Designing a minibinder against a Streptomyces peptidoglycan binding-like protein

A tyrosine on one of the target's strands is the landmark of this site, with helices and loops of the target nearby. The target is a peptidoglycan binding-like domain-containing protein from Streptomyces, possibly just one domain of it, and the binder has 65 residues. All structures and outcomes here are computed, and none comes from an experiment.

Target sequence: MNTYKRFRRTAMATVLAGGAVLGGFTATGAAHASEDTGVVDGSGNTHDDWGDEGTLKKGDEGSTVALWQTVLMADGAYWKDSEGTLQQFTEDDISGEYDSRTASATKYWQMGKGLDQTGKANPDCFSYADDNLGTVNKKGKIVYEGAVDDVTFKRKTVAGYDEQVYYVDYDDSYVPATY

Starting binder: MTRKNMLRFLLMLSPNFEEKFQESKDPKYLKKHKELEEKIKKYENASDEEFPKFFQEILDKYKKN

At the start, the binder's M1, F9 and F55 lie against that tyrosine, the target's Y78. The binder's first helix runs along target residues M111, G112 and G114, while its third helix reaches K80, L86 and Y108. Each candidate changes the binder and is compared with the baseline, the best design up to that point.

What does M12E do in the first helix?

Prediction: The effect is large and positive. Methionine only rests against target G112, whereas glutamate keeps that contact and adds packing and a salt bridge with target K113. This charge pairing is the likely source of the gain. Binder N5 also picks up hydrogen bonds to target Y78 and the G76 backbone, although R8 and N16 each give up a bond to the target's backbone. M12E enters the baseline.

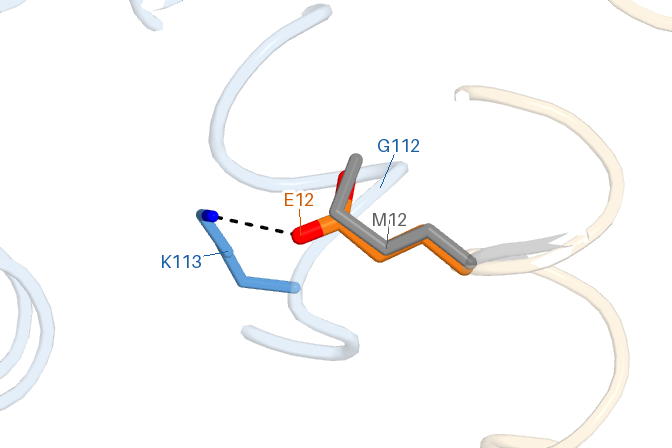
M12E beside target G112 and K113, with the old side chain gray, the new one orange and target residues blue. The close-ups each come from a single predicted structure, whose polar contacts are dashed; only those that persist from model to model count as bonds in the text.

How does K20W fare further along that helix?

Prediction: It has a strongly negative effect. Lysine only grazes target G114, and with tryptophan no reliable binding pose emerges. A bulky, rigid ring may not suit this edge, though there are no new contacts to confirm that. K20 stays.

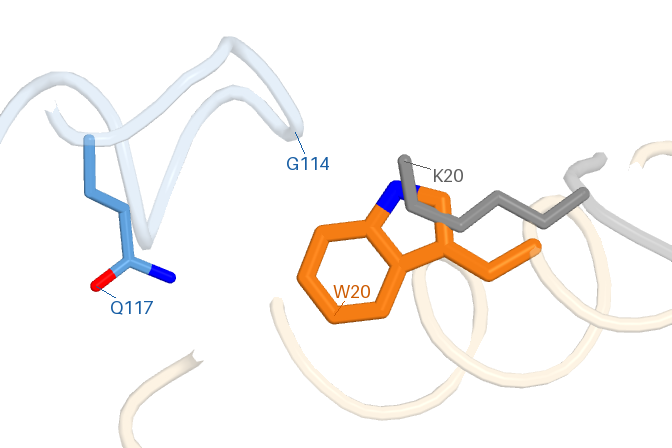
K20W with target G114 and Q117.

What follows from L11Y+P15G+N16V, all in the first helix?

Prediction: Together they have a positive effect. Positions 11 and 15 make no lasting target contact before or after. At 16, asparagine's hydrogen bond to the target's G112 backbone gives way to valine packing on K113 as well as G114. A small nonpolar group may sit well against lysine's hydrocarbon stem, but no single change can be credited. All three are carried forward.

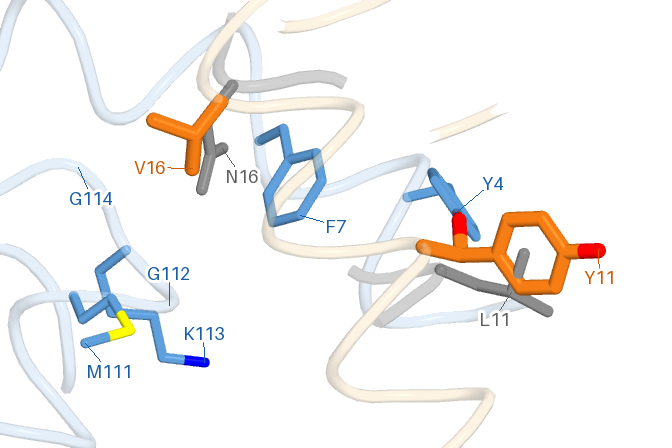
N16V and L11Y in superposed binders, with target Y4, F7 and M111 through G114.

How does the design respond to N5V, near the start of the first helix?

Prediction: The effect is sharply negative. In this baseline, asparagine hydrogen-bonds to target Y78 and Q88 and packs against Y78 and V148. Valine keeps only the V148 contact, and the binder shifts. Its side chain cannot form hydrogen bonds, which probably explains the loss. N5 is retained.

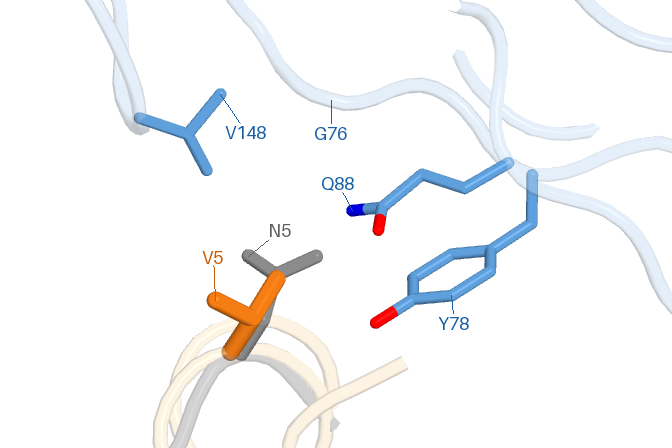
N5V among target G76, Y78, Q88 and V148.

What happens when Y11L restores the original leucine?

Prediction: The effect is neutral. Neither side chain holds a contact with the target, which suggests that tyrosine contributed little to the earlier triple change. The baseline keeps Y11.

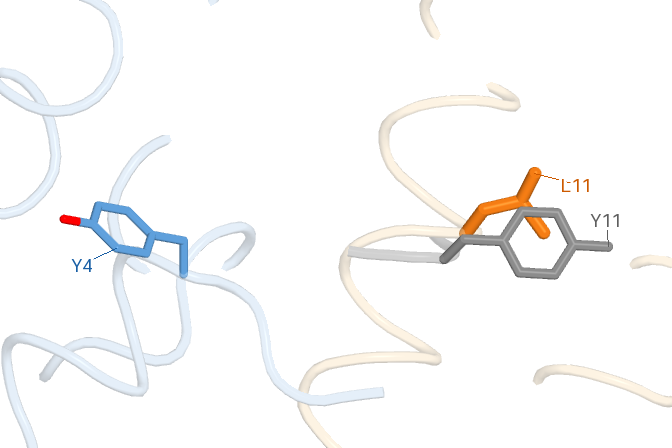
Y11L with target Y4.

What comes of E12K?

Prediction: A large negative effect results. Glutamate's salt bridge and packing disappear, and lysine puts a positive charge close to target K113. Binder N5 also loses its hold on target Y78. Acidic, neutral and basic residues at 12 thus fall in the order expected if pairing with K113 matters. E12 remains.

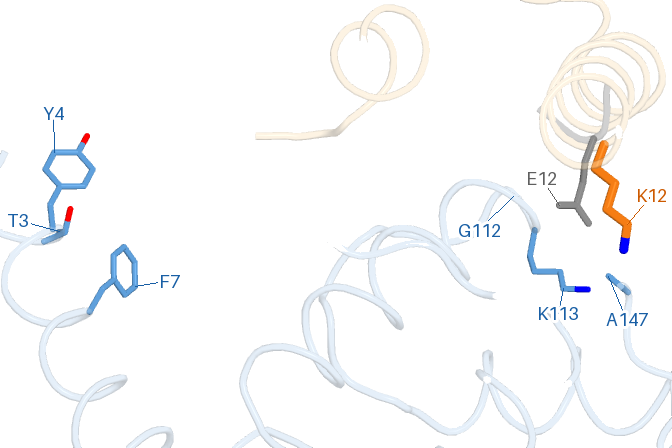
E12K with target T3, Y4, F7, G112, K113 and A147.

Where does Y11S+E23M+D60L, spanning the first and third helices, lead?

Prediction: The combined effect is strongly negative, and the binder cannot be placed with confidence. Binder Y11 and E23 have no stable target contacts in the baseline, but D60 forms a salt bridge with target K80, which leucine cannot do. That makes D60L the main suspect, without isolating it. None of the three is kept.

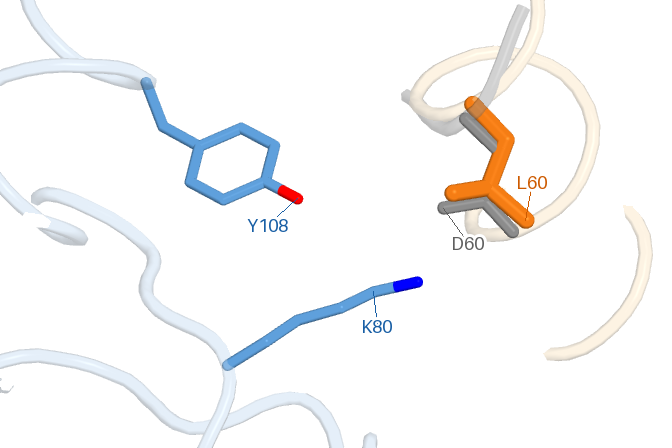
D60L overlaid on the baseline pose, with target K80 and Y108.

What about D60Q on its own?

Prediction: Its effect is also large and negative. Glutamine is polar but uncharged. It makes no persistent contact in place of the bridge to target K80, and the binder adopts a different pose. Both replacements at 60 are consistent with a need for negative charge to anchor the third helix, so D60 stays.

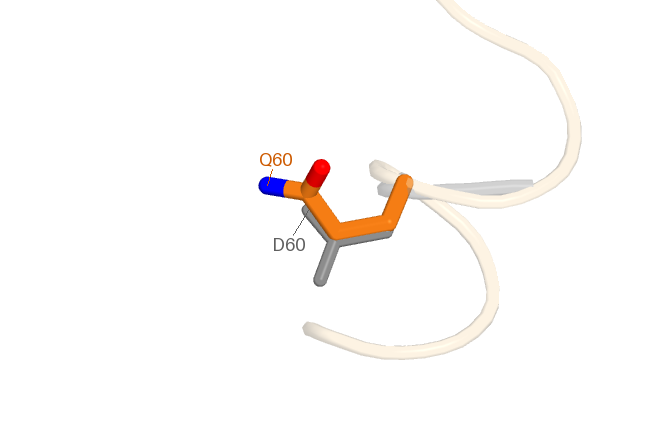
D60Q in superposed binders, with no target residue near enough to draw.

How does M1E+R8V+E23K play out?

Prediction: The set has a heavily negative effect. In the baseline, M1, in the binder's opening loop, packs against target Y78 and L86, while R8 lies on A147 and hydrogen-bonds to the D75 backbone. Their replacements keep none of this, and position 23 remains out of contact. The pose moves, separating binder N5 from target Y78 and binder L59 from target L86. A charge facing a hydrophobic patch and a shortened side chain at 8 could both contribute. The set is dropped.

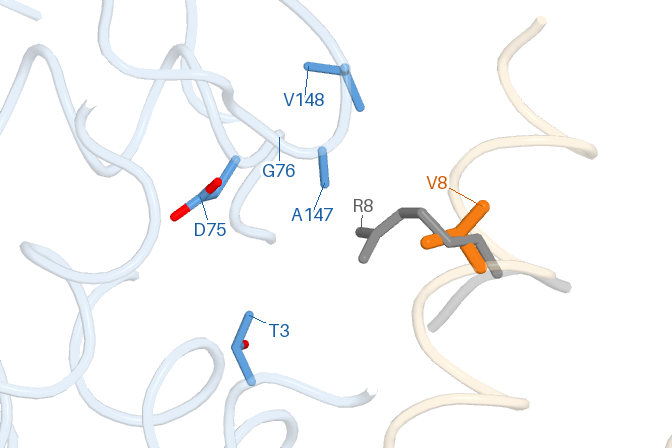
R8V with target T3, D75, G76, A147 and V148.

What is the result of E19L in the first helix?

Prediction: The effect is negative, by a wide margin. Glutamate only brushes target F7, leucine finds no steady partner, and the pose shifts. So faint a contact does not explain a loss this large. E19 is kept.

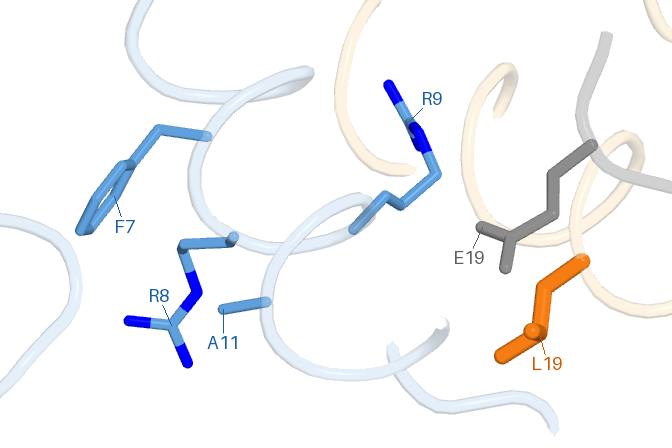
E19L with target F7, R8, R9 and A11.

What does N5H bring?

Prediction: This change has a positive effect. Histidine trades asparagine's hydrogen bonds with target Y78 and Q88 for bonds to the backbone of D75 and G76. It still packs on Y78 and V148 and now covers G76 too, while binder M1 gains contact with target Q87. A flat ring with polar nitrogens seems well suited to packing and hydrogen bonding at once. H5 joins the baseline.

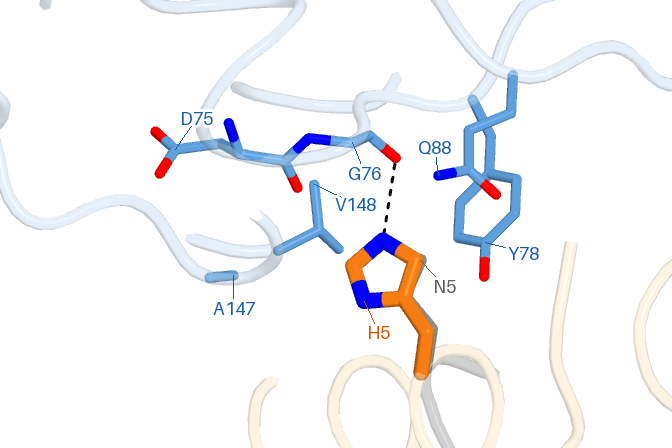
N5H among target D75, G76, Y78, Q88, A147 and V148.

How does Y43K fare in the second helix?

Prediction: There is essentially no effect. Neither residue engages the target, so even swapping an aromatic ring for a charge leaves predicted binding about the same. Y43 stays.

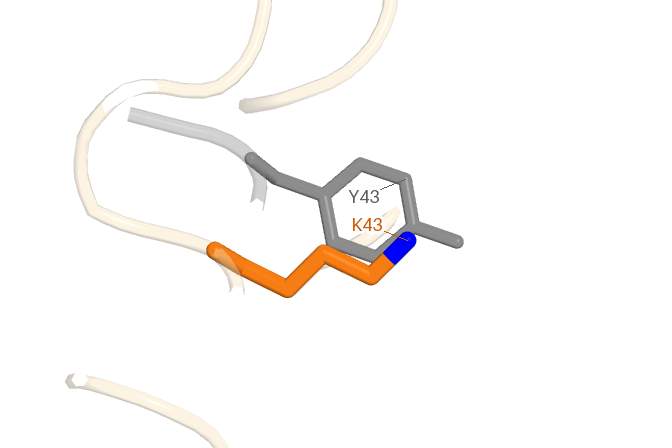
Y43K, with no target residue near enough to draw.

What does E23K do alone?

Prediction: The effect is neutral. Position 23 has no regular partner with either charge, and binder K20 loses a hydrogen bond to the target's G114 backbone at no evident cost. This points to M1E, R8V or both as the trouble in the earlier combination. The baseline keeps E23.

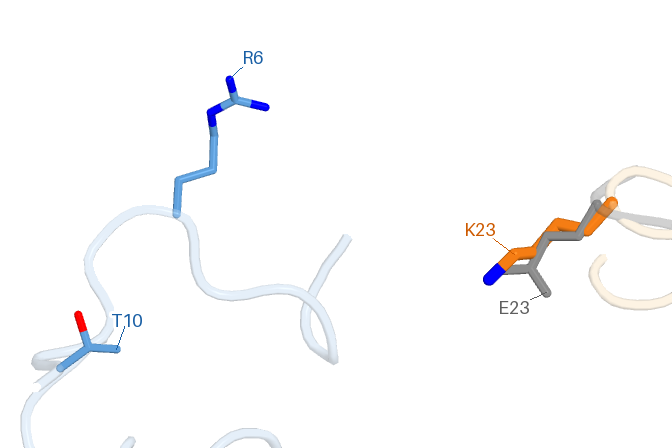
E23K with target R6 and T10.

What follows from R8K?

Prediction: The change has a negligible effect. Here arginine packs on target A147 and hydrogen-bonds to its backbone, whereas lysine only skims it. That bond appears dispensable, at least when a long, positive side chain remains. R8 is retained.

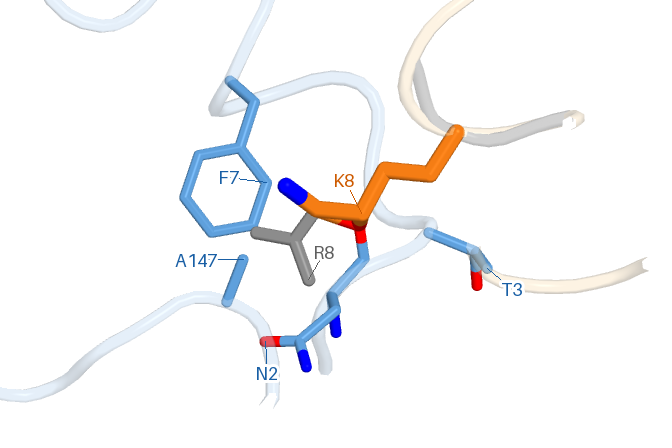
R8K in superposed binders, with target N2, T3, F7 and A147.

How does the design take M1L?

Prediction: The effect is negative. Methionine spreads across target Y78, L86, Q87 and Q88, but leucine reaches only Y78 and L86. The pose slides, and binder H5 loses its contacts with target G76 and Y78. Hydrophobicity alone seems insufficient, and methionine's longer, flexible chain may fit this strand surface better. M1 stays.

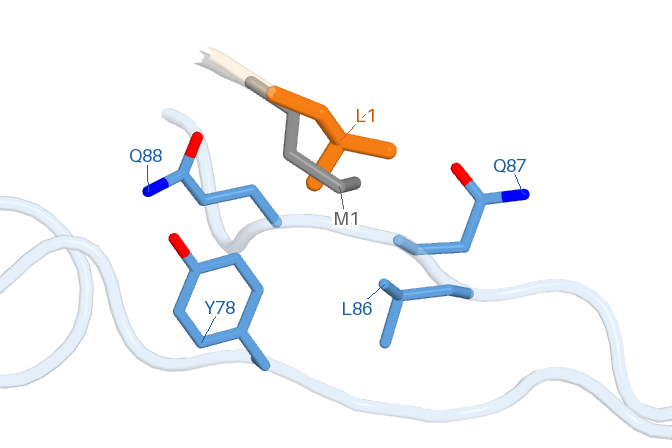
M1L in superposed binders, with target Y78, L86, Q87 and Q88.

What comes of H5L?

Prediction: The effect is strongly negative. Leucine still packs against target Y78 and V148, but loses the G76 packing and the hydrogen bonds to the D75 and G76 backbone. Binder M1 also lets go of target Q87, and binder M6 of Y78. Since valine fares poorly here too, position 5 appears to need hydrogen bonding as well as bulk. H5 remains.

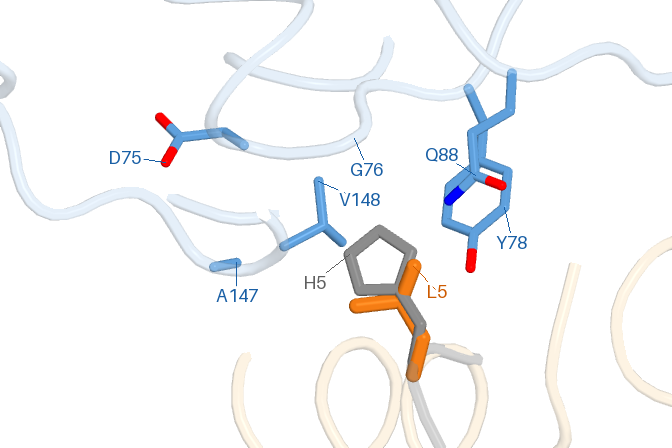
H5L among target D75, G76, Y78, Q88, A147 and V148.

The best design overall carries N5H+L11Y+M12E+P15G+N16V. Its predicted binding is far better than that of the starting binder, and its interface is modelled with confidence.

Final binder: MTRKHMLRFLYELSGVFEEKFQESKDPKYLKKHKELEEKIKKYENASDEEFPKFFQEILDKYKKN

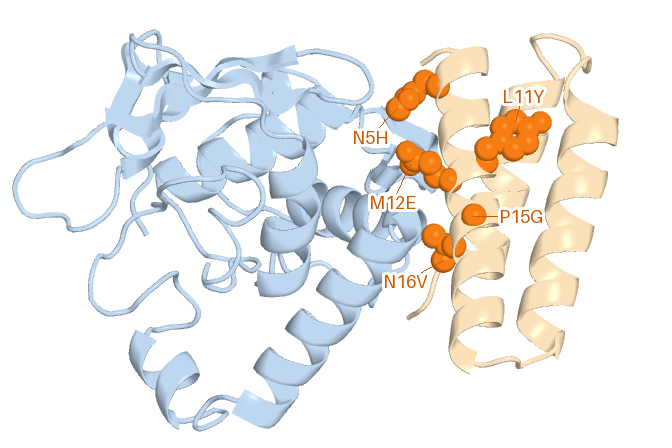
The whole final complex, with the target pale blue, the binder pale orange and side chains that differ from the start as orange spheres.

The predictions favor a binder that surrounds target Y78 with hydrophobic side chains, here M1, M6, F9 and F55, with methionine preferred to leucine at 1. Beside them, position 5 does best with histidine, which packs while bonding to the target's D75 and G76 backbone. Binder L13, L59 and Y62 extend the packing over target M111 and Y108, and V16 lies on K113 and G114, though none of these is tested alone.

The predictions also favor acidic residues opposite the target's lysines: E12 for K113 and D60 for K80. Glutamate is worth keeping at 19, where the final model shows a salt bridge to target R6. Binder positions 11, 23 and 43 tolerate the single changes tried, and 8 accepts lysine. The things to avoid are a purely nonpolar side chain at 5, a positive charge at 12, loss of the acid at 19 or 60, and tryptophan at 20.